Designing a minibinder against an Spx/MgsR family protein

A methionine, flanked by leucines and ringed by charged side chains, marks the site on this target, a bacterial RNA polymerase-binding regulatory protein of the Spx/MgsR family. Every structure and effect on binding described here is computed, not measured.

Target sequence: MAIKIYQYSKCDTCRKAIKFLDSQGIDYEQIPIVESPPSQAELKQMLGYIKGQGGSLKNLFNTSGVQYREMGIASLLKEGLDEDEAIKLLSKSGKLIKRPFLLAQKDGRVGFNASDWTELLVE

Starting binder, 89 residues: SDEALERFARAAERNHEVIARIPELPEAFRALLALIDVIRRAMERMRRMPPSPELDAAARRYRHLMVEQIEHAIAYFTALEEYRRRHHQ

Predicted structure:
Amino acid sequence: MAIKIYQYSKCDTCRKAIKFLDSQGIDYEQIPIVESPPSQAELKQMLGYIKGQGGSLKNLFNTSGVQYREMGIASLLKEGLDEDEAIKLLSKSGKLIKRPFLLAQKDGRVGFNASDWTELLVE
Amino acid sequence: SDEALERFARAAERNHEVIARIPELPEAFRALLALIDVIRRAMERMRRMPPSPELDAAARRYRHLMVEQIEHAIAYFTALEEYRRRHHQ
């Protein structure tokens, strides 16, 4: 059962996350997030993890991204965008998804934080 | 909103042959089409709800966002038509 990391090769944060995994000797499967975005099931699973960590639907989105801004996603979220609709949208556009997108056996993370990932994957 | 949807349908129709020859639509355009569907469904749900000033305001905001995204889609088709004209495609 491999750890999966959905990542974007032109993303500095993703490169840092990959270096971290390598430095810890962790086995993982690397998946290009734009060409092969997480499934709706994987996105739902991650949303559950995010909520358990005190986050929200917004955390699934790449809020610093051009598509997020140009598509007016912030306005949709303010209007109470339905979670199932958001998941459908995210599954159709890997550039909208917060990356790196890491799925472990019983938990997951979006975005890289070395301390947080150490607690999840090493300790 | 009916007017914007008709403009979108006509633009898609004008570009049908070019779109059919593209093996896969650009990722950004697929995302835009998906967003238009999301907004459309949200507006349909609101029409079945009891009317209120808050609901009317939300519907107006969704309508403006939908028109904005449709305009982006039409601009994409317009740019594609211009490219084809310059390259005889």

The binder's second helix lies against target Met71, Leu89 and their polar neighbours, while its third helix meets target Leu76 and Glu79. Each variant is built on and compared with the current lead, initially this starting design.

On the second helix, binder Glu27 hydrogen-bonds to target Ser93 and the Gly94 backbone and touches Lys95, while binder Leu35 rests on target Met71 and Leu89. Is E27S with L35M likely to strengthen binding? No, it probably weakens it. No reliable bound arrangement emerges. Serine may be too short to reach the glutamate's partners, but either change could be responsible.

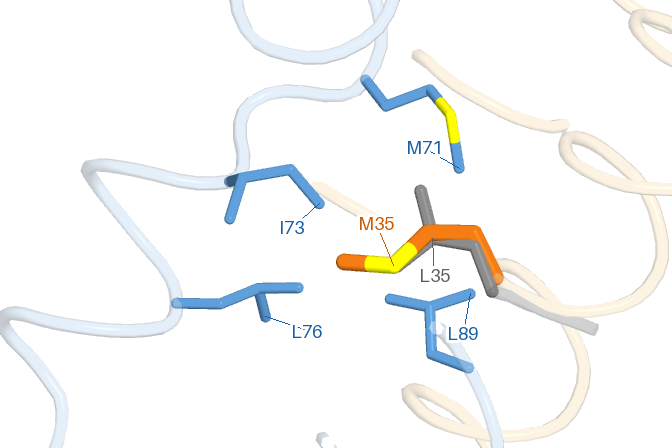
L35M is overlaid on the earlier pose near target Met71 and Leu89, with the old side chain gray, the new one orange and target residues blue. The close-ups each come from a single predicted structure, whose polar contacts are dashed; the text goes by what most predictions agree on, which may be fewer bonds.

E27F replaces the same hydrogen-bonding glutamate, and R41N removes a second-helix arginine that pairs with target Glu85 close to Lys88. Is this variant an upgrade or a downgrade? A predicted downgrade, with the binder's placement uncertain. Phenylalanine's ring cannot supply the glutamate's hydrogen bonds, which may contribute.

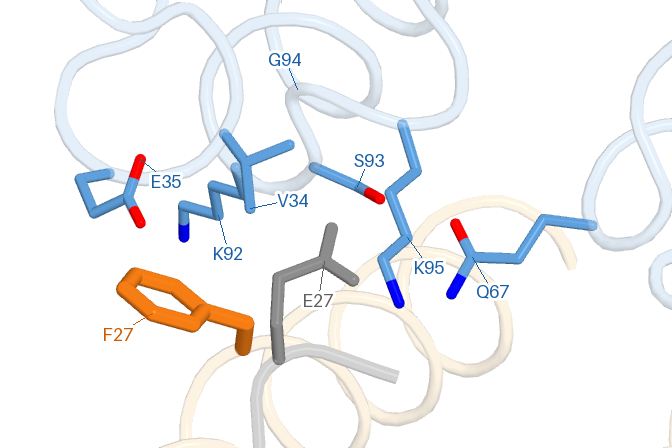
E27F is shown near target Gln67, Ser93, Gly94 and Lys95.

Binder Ala58, on the third helix, only grazes target Glu79. Is A58K an improvement or a regression? A predicted improvement, and it becomes the current lead. The lysine lies along Glu79 and hydrogen-bonds to its backbone, while binder Val38 gains contact with target Glu85. The longer side chain seems to bridge a gap to the target's loop.

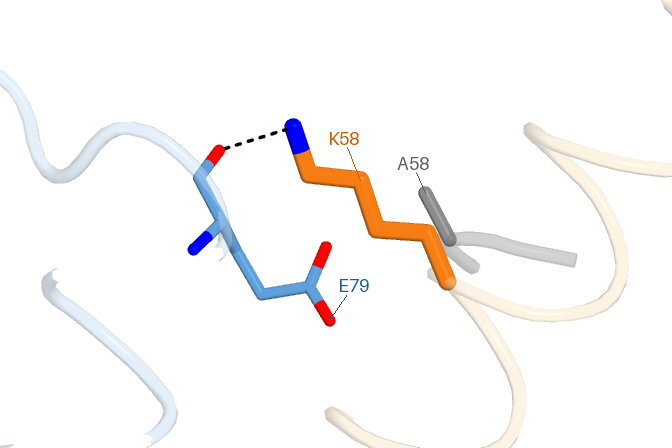
A58K is shown beside target Glu79.

Binder Ala31, on the second helix, sits against target Met71, and binder Arg41 still pairs with target Glu85. If A31Y and R41H are introduced, is binding predicted to drop? Yes, it is, and no dependable complex results. Tyrosine may crowd a space that fits alanine, though its effect is not isolated.

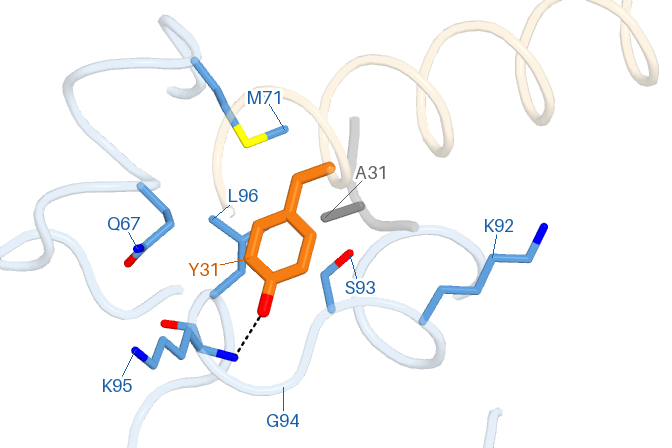
A31Y is shown near target Met71, Lys92 and Ser93.

Binder Glu27 now hydrogen-bonds to target Gln67 as well as Ser93 and Gly94, and binder Tyr62, on the third helix, leans on target Leu76 and Glu79. Do E27M and Y62F compromise binding? Yes, they are predicted to. Phenylalanine keeps the tyrosine's contacts, but the new methionine touches only target Val34, and binder Ala31 loses target Met71. The missing hydrogen bonds look like the likelier cause.

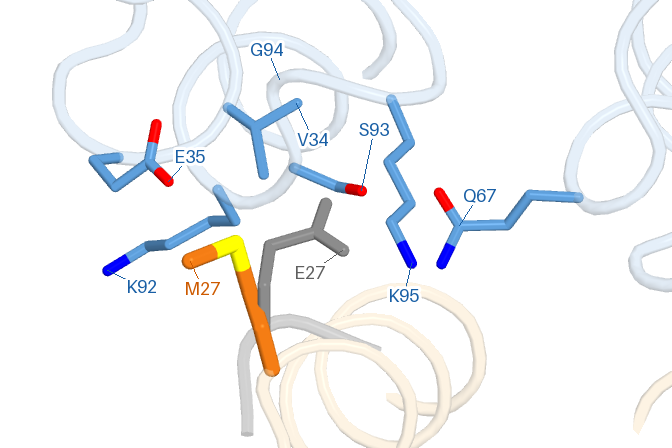
E27M is shown near target Val34, Gln67 and Ser93.

Binder Leu32, on the second helix, just brushes target Met71. Does L32E sacrifice binding strength? Yes, predicted strength falls, and the binder has no well-defined position. So faint an original contact does not explain the loss.

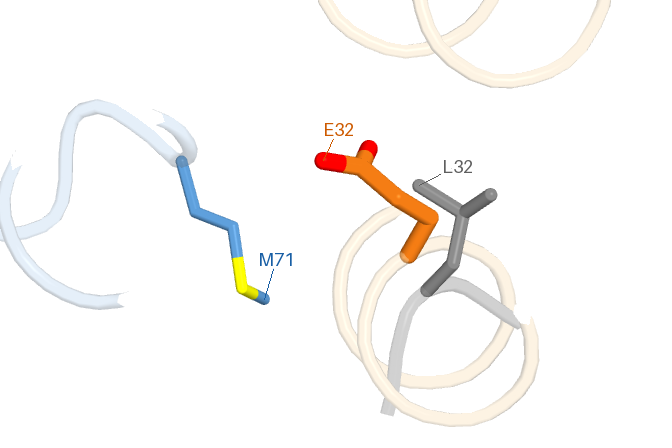
L32E is shown beside target Met71.

Binder His64 and His72, on the third helix, make no lasting target contact. Is H64D with H72K likely to strengthen binding? Yes, likely, and both are carried forward. Binder Lys72 skims target Glu70, binder Asp64 stays clear, and binder Glu27 sits less snugly against target Ser93. Charge attraction may help, but the contacts explain little.

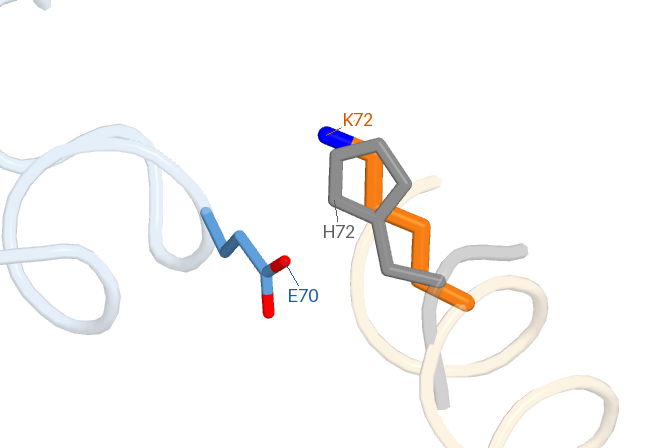
H72K is shown beside target Glu70, with the two designs superimposed.

Binder Val38, on the second helix, touches target Glu85. Is V38W an upgrade or a downgrade? A large predicted downgrade, leaving no convincing complex. The bulky indole probably does not fit between the two proteins.

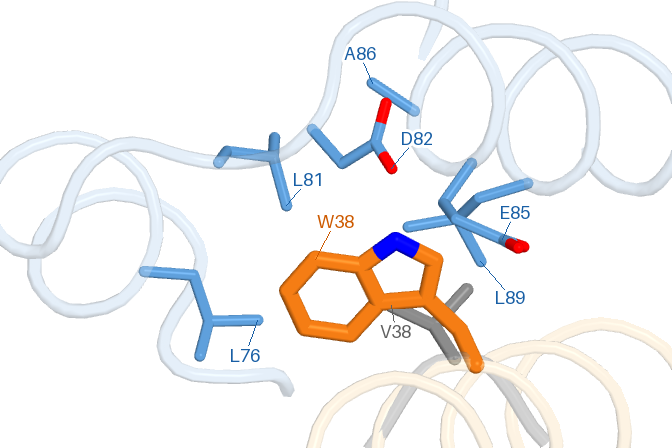
V38W is shown among target Leu76, Leu81, Glu85 and Leu89.

A34E replaces a second-helix alanine lying against target Lys92, and V38L replaces the valine beside target Glu85. Is the pair an improvement or a regression? Neither; it is predicted to perform on par and is not kept. The glutamate forms a salt bridge with Lys92, and the leucine meets target Leu81, Glu85 and Leu89, while binder Glu27 loses a contact with target Val34. Added contacts need not bring a net gain.

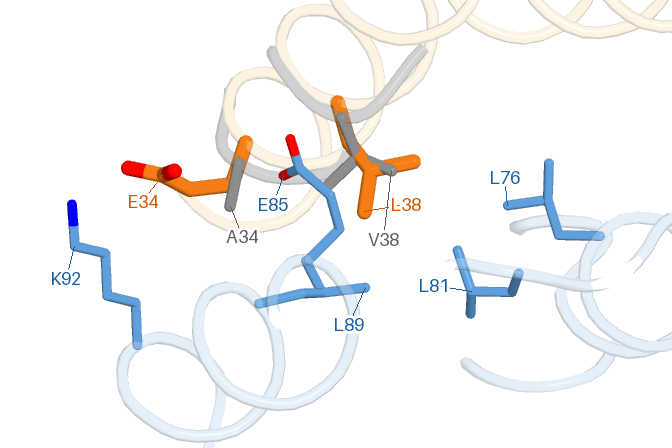
V38L and A34E are shown near target Leu81, Glu85, Leu89 and Lys92.

Binder Ala31, Val38 and third-helix Leu65 touch target Met71, Glu85 and Leu76, respectively. With A31Y, V38R and L65Y, is binding predicted to drop? Yes, sharply, and the binder cannot be placed reliably. Each change enlarges a side chain facing the target, so crowding is plausible, but none can be singled out.

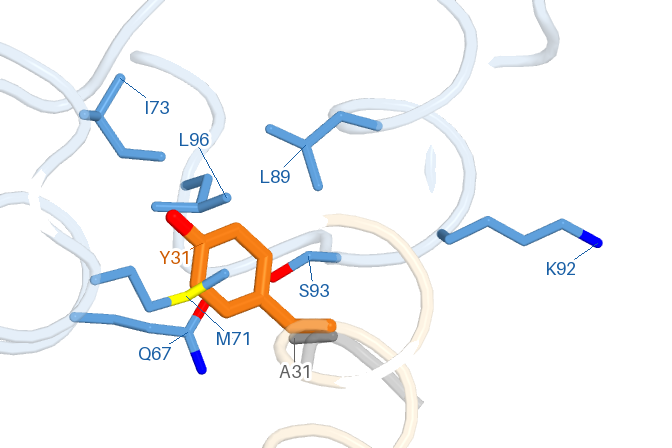
A31Y is overlaid on the earlier pose near target Met71, Leu89 and Ser93.

Binder Glu27 hydrogen-bonds to target Ser93 and touches Val34 and Lys95, while nearby binder Phe29 has no regular target partner. Do E27L and F29H compromise binding? Yes, the predicted loss is severe, with no clear bound arrangement. Leucine gives up side-chain hydrogen bonding, and histidine might disturb the binder's own packing.

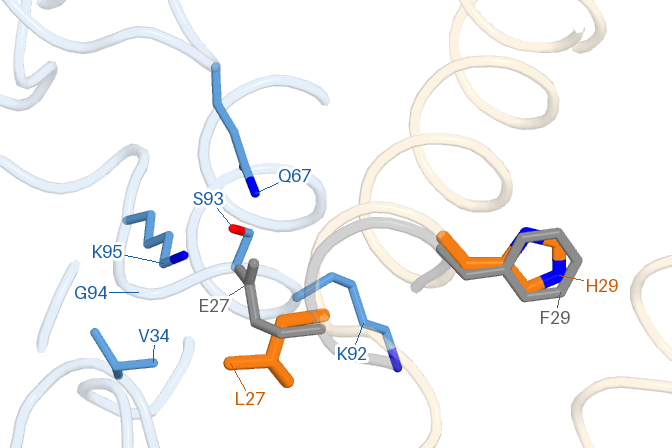
E27L and F29H are shown with target Val34, Ser93 and Lys95.

Binder Lys58 lies along target Glu79 and bonds to its backbone. Does K58L sacrifice binding strength? Yes, a great deal in the prediction, and the complex becomes uncertain. Both alanine and leucine fare worse than lysine here, suggesting that its reach and charged amino group matter more than hydrophobic bulk.

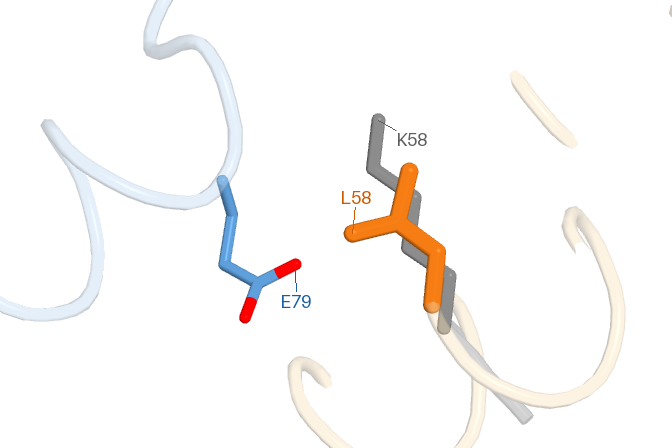
K58L is shown beside target Glu79.

Binder Val18, on the first helix, makes no sustained target contact, while binder Leu65 rests on target Leu76. Is V18A with L65H likely to strengthen binding? Yes, likely, and this becomes the current lead. The histidine keeps Leu76, adds target Gly72 and hydrogen-bonds to the backbone of target Met71. A ring that both packs and bonds plausibly suits this spot, though V18A may also contribute.

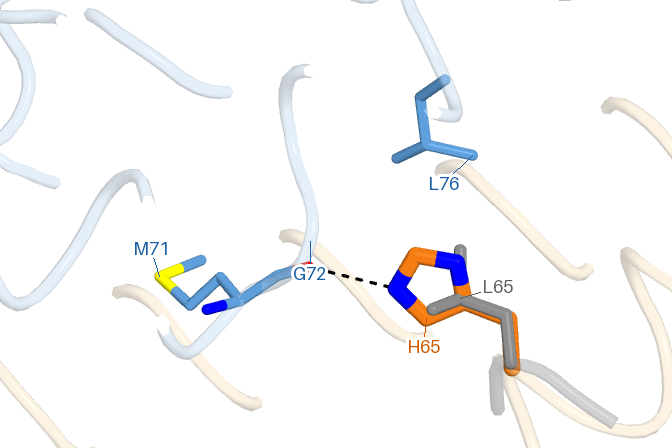
L65H is shown near target Met71, Gly72 and Leu76.

Binder Pro26, on the second helix, has no stable target contact. Binder Arg41 pairs with target Glu85 near the like-charged Lys88, and binder Tyr62 touches target Leu76 and Glu79. Are P26L, R41G and Y62F together an upgrade or a downgrade? A predicted upgrade, and all are kept. Phenylalanine retains the ring's contacts, and glycine hardly reaches Glu85. Binder Asp37 gains a salt bridge with target Lys88, and binder Val38 adds target Leu81 and Lys88. Removing arginine may relieve repulsion, but earlier variants lacking it fare worse, so the accompanying changes or the choice of replacement probably matter.

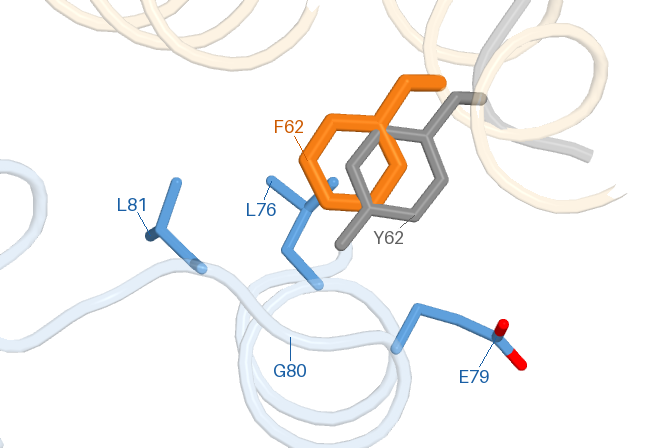
Y62F is shown near target Leu76, Glu79 and Leu81.

Binder Leu32 still only brushes target Met71, and binder Ala73, on the third helix, has no consistent target partner. Is L32E with A73G an improvement or a regression? A predicted improvement, giving a new current lead. Neither position gains contacts, but binder Gln69 now touches target Met71 and hydrogen-bonds to the Glu70 backbone. Binder Ala31 and Val38 lose target Met71 and Leu81, respectively. Since L32E alone fares worse in an earlier design, A73G or the intervening changes may allow a different fit.

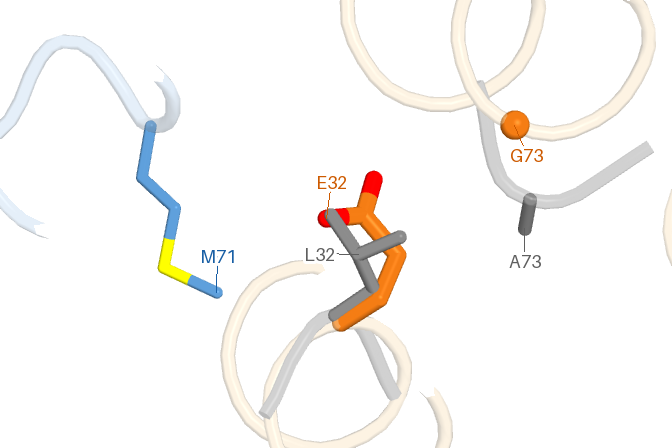
L32E and A73G are shown with target Met71.

Binder Glu32 grazes target Met71, while binder Arg45, on the second helix, forms salt bridges with target Asp82 and Glu85 and hydrogen-bonds to the Gly80 backbone. If E32I and R45E are introduced, is binding predicted to drop? No, it is predicted to stay level, and the current lead stands. Neither new residue engages the target, and binder Arg61 loses its salt bridge to target Glu79. New contacts may compensate: binder Asp37, Ala42 and Lys58 reach target Lys92, Glu85 and the Gly80 backbone, respectively.

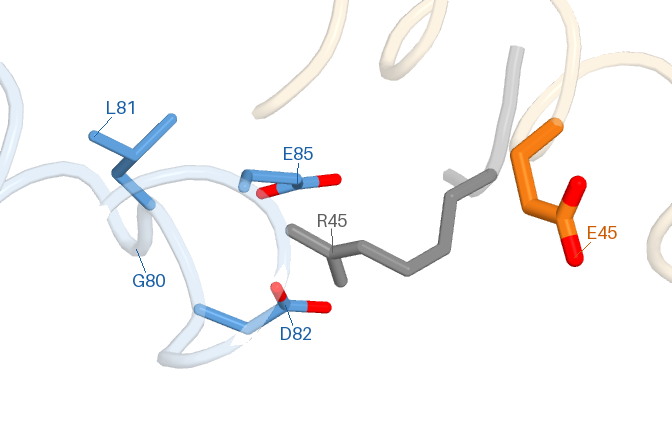
R45E is shown near target Gly80, Asp82 and Glu85.

The best design carries V18A, P26L, L32E, R41G, A58K, Y62F, H64D, L65H, H72K and A73G. It is predicted to bind far better than the start, with a confidently modelled interface.

Final sequence: SDEALERFARAAERNHEAIARIPELLEAFRAELALIDVIRGAMERMRRMPPSPELDAKARRFRDHMVEQIEKGIAYFTALEEYRRRHHQ

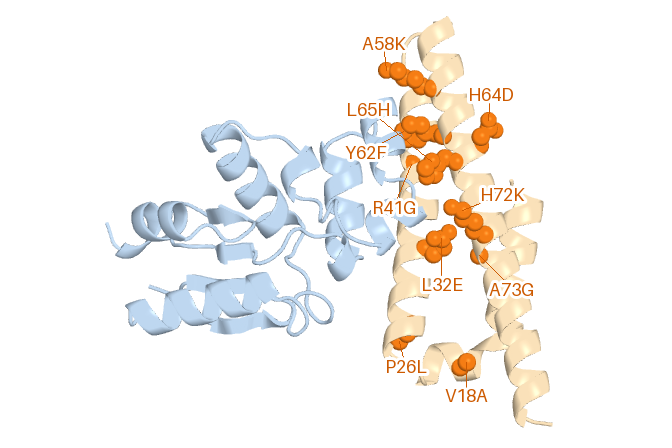
The final complex shows the target in pale blue and the binder in pale orange, with side chains that differ from the start as orange spheres.

The predictions favor a nonpolar centre, with binder Leu35 on target Met71 and Leu89, and binder Ile39 and an aromatic ring at 62 on target Leu76. Binder position 38 suits valine or leucine. Around this centre they favor polar side chains: glutamate at binder 27 near target Gln67 and Ser93, and lysine at 58, histidine at 65 and glutamine at 69 within reach of the target's backbone. Of these, only the lysine is tested alone, and its backbone bond is not a steady feature of the final complex.

At the rim, binder Glu24, Asp37, Arg45 and Arg61 meet opposite charges on the target, although the arginines' salt bridges appear replaceable. The predictions disfavor tryptophan at binder 38 and leucine at 58. Less certainly, because these changes come only in combinations, they also argue against replacing binder Glu27, or placing tyrosine at 31 or arginine at 38.